# Side-chain swaps in a minibinder against a PepSY domain-containing protein

The target was a PepSY domain-containing protein from Phyllobacterium brassicacearum.

Target sequence: MLVAMAEFAAAQTAQMRILERQAARAIRNAGFWCDKVSEAEIDKVLSAQGQTVVRVTCDDRTRYEQYKLTMTPKNTIAKIEVWK

Starting binder: QNGEFFQFQFPKQPPSSFDRKLLREFIRKFDEYDDLLDKQEKGEDSEEDRKKIKKLFKELSSLLKKILAQQ

The predicted pose of the binder on its target:
């Protein structure tokens, strides 16, 4: 069903946008700069140690920063730090 | 204030059957939520807008649970 597949893909995109906006807000609440998240990606190497690590890229065309988000097993944020 | 992360993920591939009405409702409510977040990022949100943002987040989470439970 082409329409059903398109609707499913749109819902996936919406969920990703929600996650990105939540990440940006969390980063700002921690005292860091993040006006707009451009990318979020799970780092498989660092995540192999049992805590999910997400690399979040904030990019608004004038400033660029990356952050390391270490997640709890329940997918809440345990730590935010600048990505080295 | 820290918001809670959205703790559900759609599967990468569509299931063989799912309720299209729930998906349309999810997308509609997401569009409203997204518009309100844009307003909030501009500093133009009212107290009523902030209440709606919290309500819509809960509704979106509930809809996602229902959609995933059909799998």
């Amino acid at each position: 069903m082409l329409v059903a597949m398109a609707e499913f893909a749109a819902a996936q995109t919406a969920q990703m946008r929600i996650l990105e906006r939540q990440a940006a807000r969390a980063i700002r609440n921690a005292g860091f700069w993040c006006d707009k998240v451009s990318e979020a990606e799970i780092d498989k190497v660092l995540s192999a140690q049992g805590q999910t690590v997400v690399r979040v890229t904030c990019d608004d065309r004038t400033r660029y920063e990356q952050y390391k988000l270490t997640m709890t097993p329940k997918n809440t944020i345990a730590k935010i730090e600048v990505w080295k | 204030q820290n918001g809670e992360f959205f703790q559900f993920q759609f599967p990468k591939q569509p299931p063989s059957s799912f309720d299209r009405k729930l998906l349309r409702e999810f997308i509609r409510k997401f569009d409203e939520y997204d518009d309100l977040l844009d307003k909030q990022e501009k500093g133009e949100d009212s107290e009523e807008d902030r209440k709606k943002i919290k309500k819509l987040f809960k509704e979106l989470s509930s809809l996602l649970k229902k959609i995933l439970a059909q799998q």

All structures and binding effects here are computed estimates that would need confirming by experiment.

## Step 1: F30W/E41I

F30W/E41I ranked lower than the starting design, which remained the template. In the binder's first helix, F30 had rested on target A14, R17 and I18, while E41 grazed target R21. The variant could not be placed reliably. Tryptophan may have been too bulky, although neither swap was tested alone.

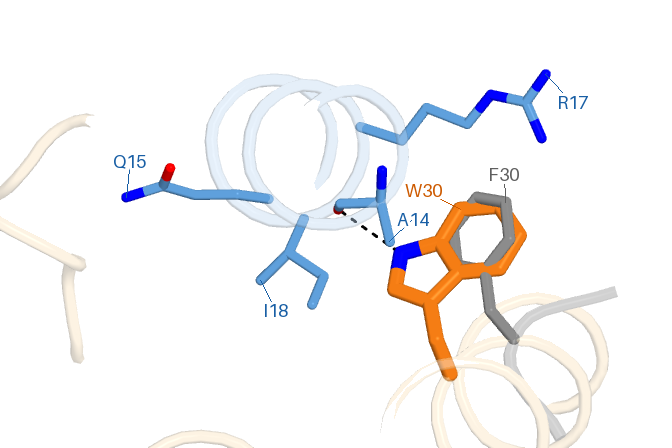
F30W beside target A14, Q15, R17 and I18, with the old side chain gray, the new one orange and target residues blue. These views use one predicted model apiece and draw its polar contacts as dashes; the text follows the consensus of the predictions, so the two can differ.

## Step 2: K21P/S61Q

K21P/S61Q brought a predicted gain and became the template. Neither position, one in each binder helix, touched the target consistently before or after, so the contacts did not explain the improvement.

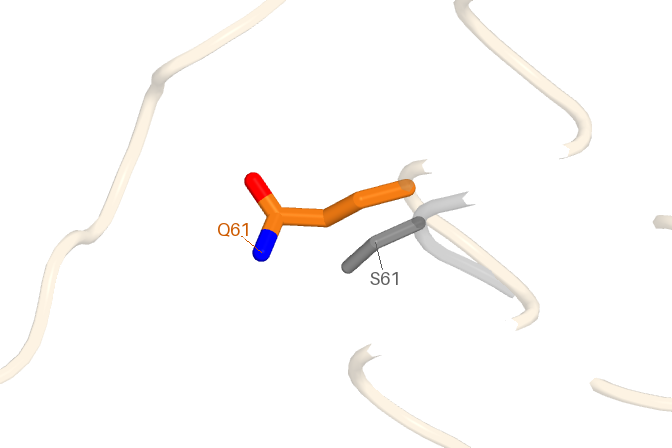
S61Q, with no target residue near enough to be drawn.

## Step 3: E4M/D38V

E4M/D38V was predicted to be strongly deleterious and was discarded. Binder loop residue E4 had made a backbone hydrogen bond with target Q22, and helical D38 a salt bridge with target R21. No dependable pose emerged. Valine cannot pair with arginine, which may account for part of the loss.

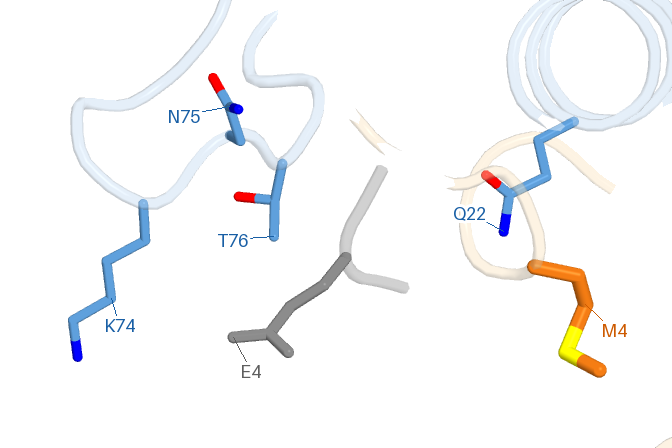
E4M laid onto the earlier pose, near target Q22, K74, N75 and T76.

## Step 4: I27M/Q70S

I27M/Q70S outperformed the template in silico and replaced it. In the first helix, M27 kept isoleucine's contacts with target A10 and A11 and also reached A14. Alanines leave room on a helix surface, which a long, flexible methionine plausibly filled. Binder D34 gained packing against target R17, while binder R24 lost its packing against target E7. Position 70 made no lasting contact either way, but a contribution could not be excluded.

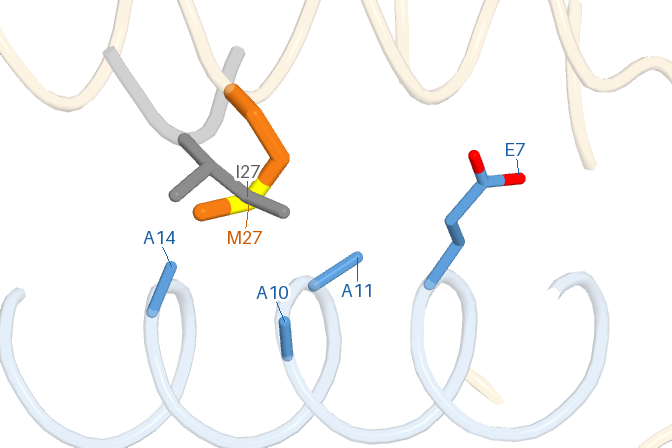
I27M with target E7, A10, A11 and A14.

## Step 5: L23I/K54E

L23I/K54E was predicted to be beneficial, and both swaps joined the template. First-helix I23 met the same target residues as leucine had: E7, F8 and A11. Position 54, in the second helix, stayed out of the interface. The unchanged contacts left the gain unexplained.

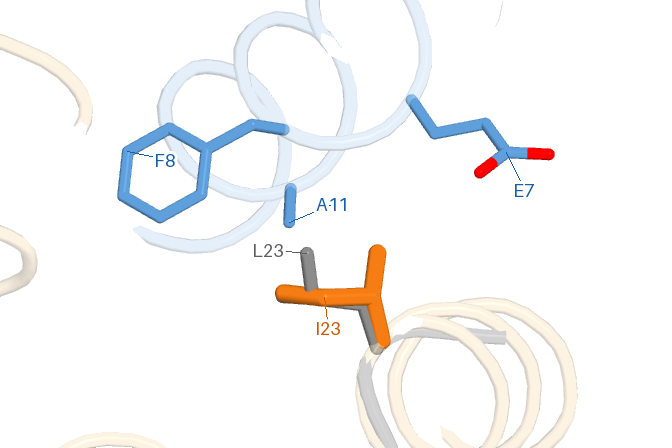
L23I with target E7, F8 and A11.

## Step 6: F30W/Y33E

A large predicted loss followed F30W/Y33E, so the template stood. W30 still lay against target A14, R17 and I18, but E33 gave up tyrosine's contact with I18. The salt bridge from binder E41 to target R28 also disappeared. Charged glutamate was probably a poor cover for isoleucine, though tryptophan may have shared the blame.

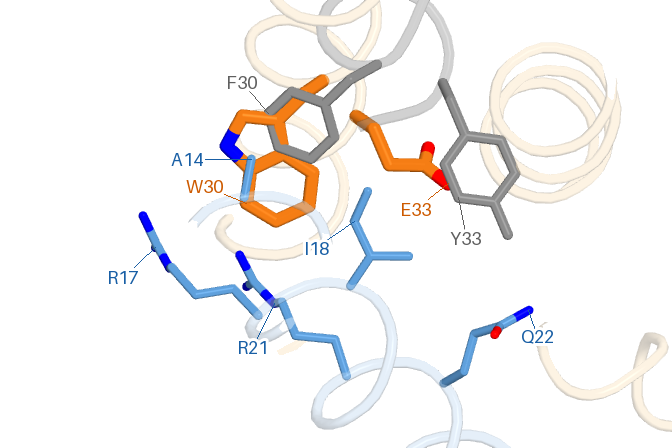
F30W/Y33E with target A14, R17, I18, R21 and Q22.

## Step 7: G3N/F5Q

G3N/F5Q ranked far lower and was dropped. In the binder's N-terminal loop, F5 had nestled among target L19, Q22, A23, M71, N75 and I77, with a main-chain hydrogen bond to N75. In a shifted pose, Q5 touched target A26 and I77 and hydrogen-bonded to the I77 backbone. The polar amide seemed a poor substitute for a ring in this largely hydrophobic site. Position 3 only brushed the target in either form.

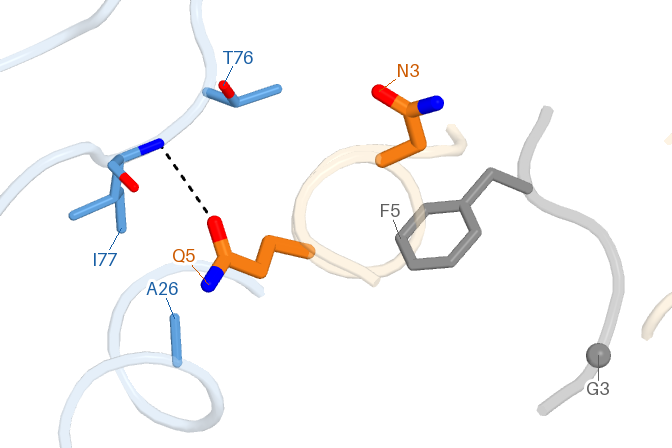
G3N/F5Q near target A26, T76 and I77, with the old binder laid onto the new pose.

## Step 8: P14A/R20H

P14A/R20H was predicted to be highly damaging and was not kept. Binder loop residue P14 had covered target M5 and F8, which alanine no longer reached. In the first helix, H20 leaned on target E7 and A10, replacing arginine's A4 contact and E7 salt bridge. The binder shifted, perhaps because it had lost both a nonpolar contact and a charge pair.

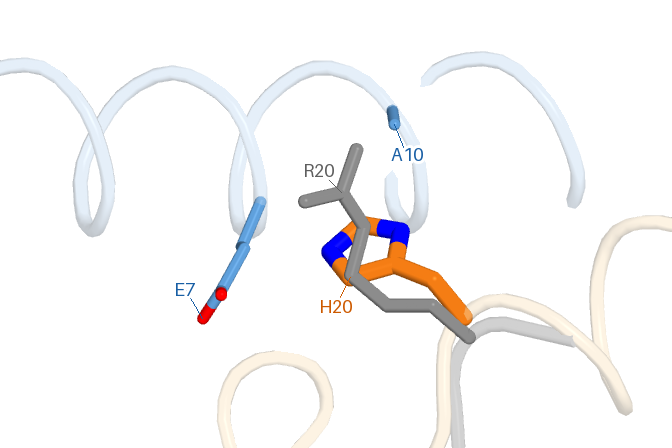
R20H near target E7 and A10, with the old binder laid onto the new pose.

## Step 9: F5Y/F10D

F5Y/F10D greatly underperformed in silico, leaving the template unchanged. Y5 retained the backbone bond to target N75 but packed only against Q22 and I77. Further along the loop, F10 had contacted target F8, A11, Q12 and Q15, whereas D10 formed a salt bridge with target K44. That pairing apparently could not repay the packing lost at both positions.

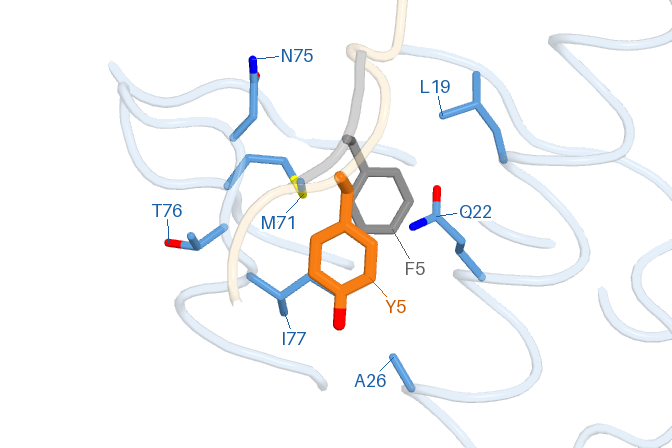
F5Y with target L19, Q22, M71, N75 and I77.

## Step 10: F5S/Y33F

F5S/Y33F produced a large predicted loss and was set aside. The variant had no trustworthy pose. Phenylalanine could in principle preserve Y33's contact with target I18, so the likelier cause was small, polar serine failing to fill the F5 site.

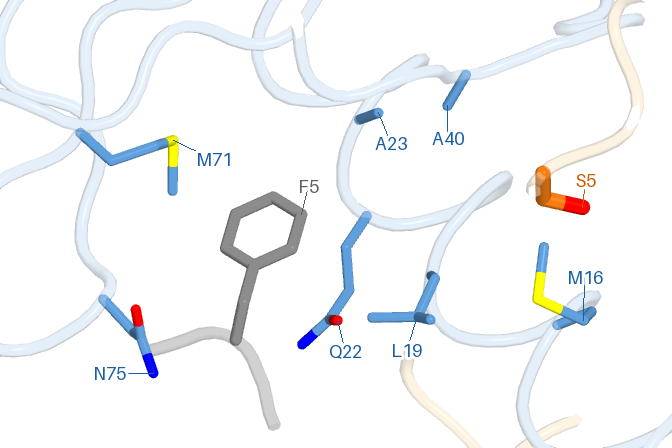
F5S laid onto the earlier pose, near target L19, Q22, A23, M71 and N75.

## Step 11: F5Y/F6T

With F5Y/F6T, the design ranked far lower, and the template was retained. The pose moved, and Y5 sat among target L19, A23, L69, M71 and I77 without the N75 backbone bond. Binder F6 had covered target Q15, I18 and L19, but T6 only skimmed the surface. Threonine was probably too short, and tyrosine's hydroxyl may also have disturbed the loop's fit.

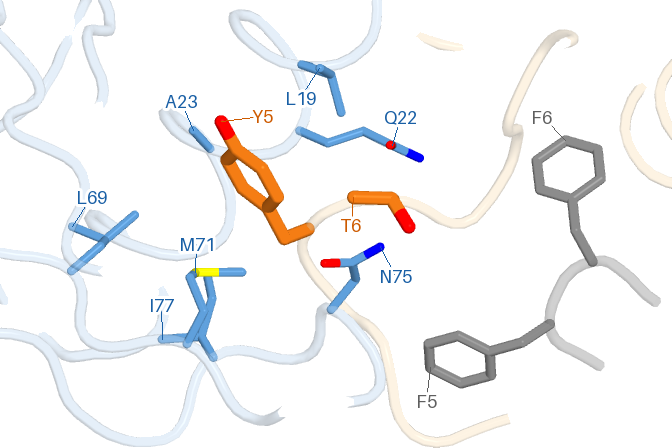
F5Y/F6T near target L19, A23, M71 and I77, with the old binder laid onto the new pose.

## Step 12: F6Y/F30Q

F6Y/F30Q was predicted to be severely deleterious and was rejected. Both phenylalanines had touched target I18, one from the loop and one from the helix. Added polarity around that side chain may have been costly, but no reliable pose was available to show it.

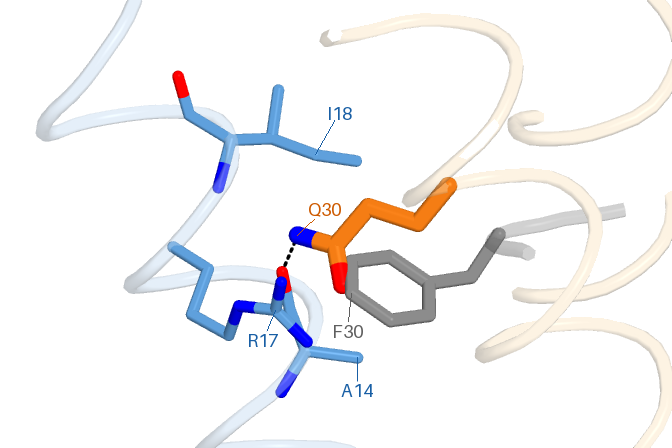
F30Q with target A14, R17 and I18.

## Step 13: E4H/M27L

E4H/M27L underperformed by a wide margin in silico and was not carried forward. H4 traded a backbone hydrogen bond with target Q22 for packing, and binder F5 lost its bond to target N75. L27, like the original isoleucine, reached target A10 and A11 but not A14. This again suggested that methionine's reach mattered, although the loop changes could also explain the result.

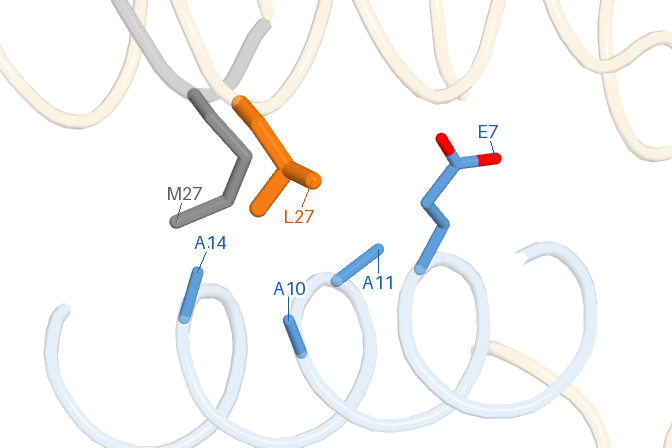
M27L with target E7, A10, A11 and A14.

## Step 14: F30E/E41D

The predicted loss from F30E/E41D was large, and neither swap was kept. In the template, E41 formed salt bridges with target R21 and R28. Shorter aspartate might not span those gaps, while E30 would put a charge beside target A14 and I18. Without a credible pose, both explanations remained tentative.

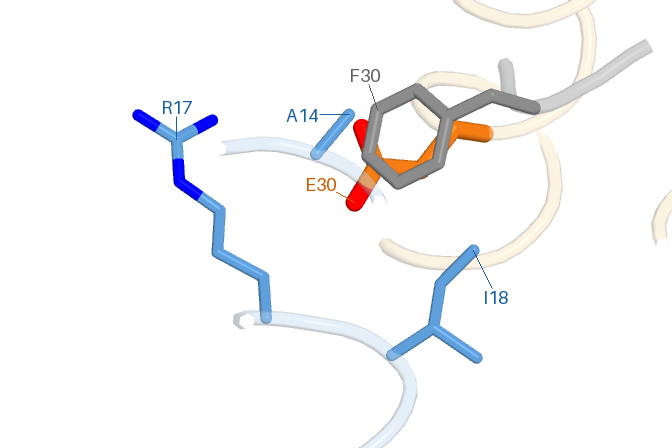
F30E with target A14, R17 and I18.

## Step 15: F18E/Y33M

F18E/Y33M ranked much lower and was discarded. Binder loop residue F18 had lain across target A4, M5 and F8, and Y33 against target I18. The variant's placement was uncertain, but glutamate seemed ill suited to the nonpolar patch under F18.

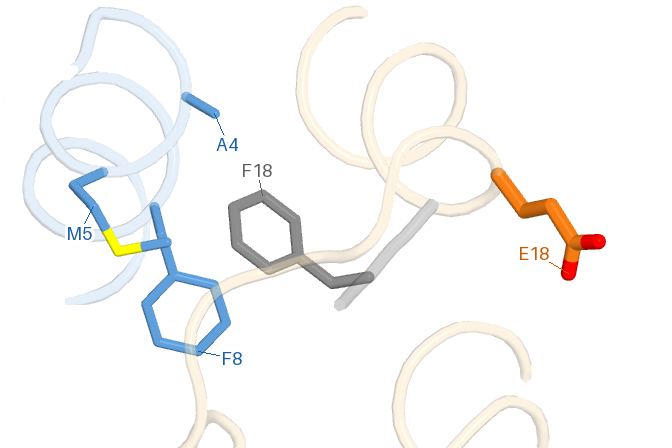
F18E laid onto the earlier pose, near target A4, M5 and F8.

## Step 16: R20L/R24K

R20L/R24K was predicted to be very damaging, so the template stayed. Both binder arginines had formed salt bridges with target E7. In the shifted pose, L20 merely packed against E7, and K24, although still positive, made no stable contact. Losing the paired charges plausibly unseated this end of the helix.

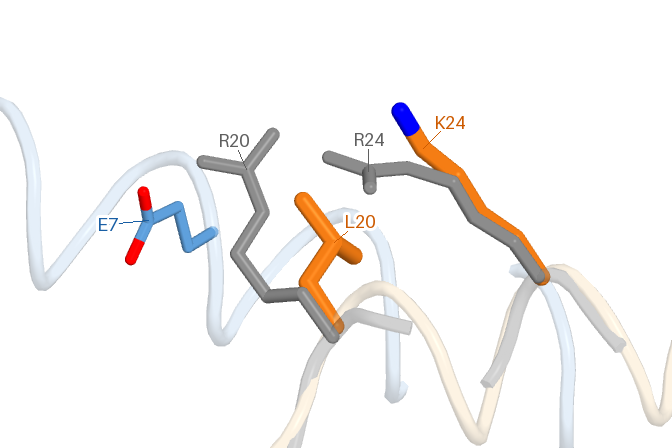
R20L/R24K near target E7, with the old binder laid onto the new pose.

## K21P/L23I/I27M/K54E/S61Q/Q70S

The best design combined the swaps from steps 2, 4 and 5. It ranked far higher than the start, and its interface was predicted with confidence.

Final binder: QNGEFFQFQFPKQPPSSFDRPLIREFMRKFDEYDDLLDKQEKGEDSEEDRKKIEKLFKELQSLLKKILASQ

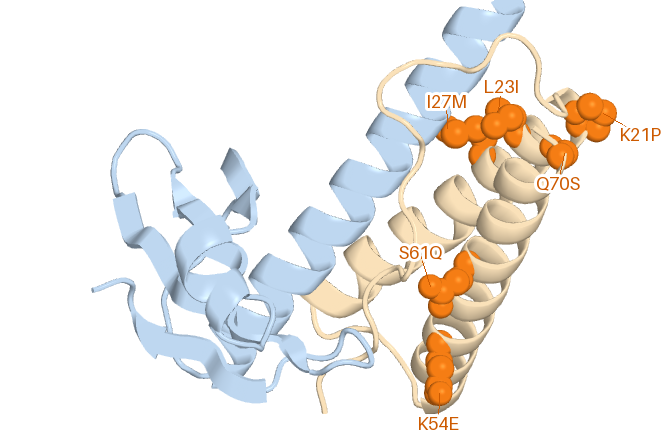
The final complex, with the target pale blue, the binder pale orange and side chains that differ from the start as orange spheres.

The predictions favored nonpolar cover along the target's helix. In the binder's loop, that meant F5 in the site formed by target L19, A23, M71 and I77, F6 beside target I18 and L19, and F10, P14 and F18 around target F8. In the first helix, it meant I23 near target F8, a long M27 over the target's alanines, and aromatic F30 and Y33 against target I18.

The favored designs also matched charges at both ends, with binder R20 and R24 facing target E7, and acidic D34, D38 and E41 facing the target's R17, R21 and R28 cluster. Because swaps came in pairs, individual roles remained inferences. Overall, the predictions argued against shrinking the loop's rings or making them polar, replacing F30 with a bulkier or polar residue, and removing the salt bridges.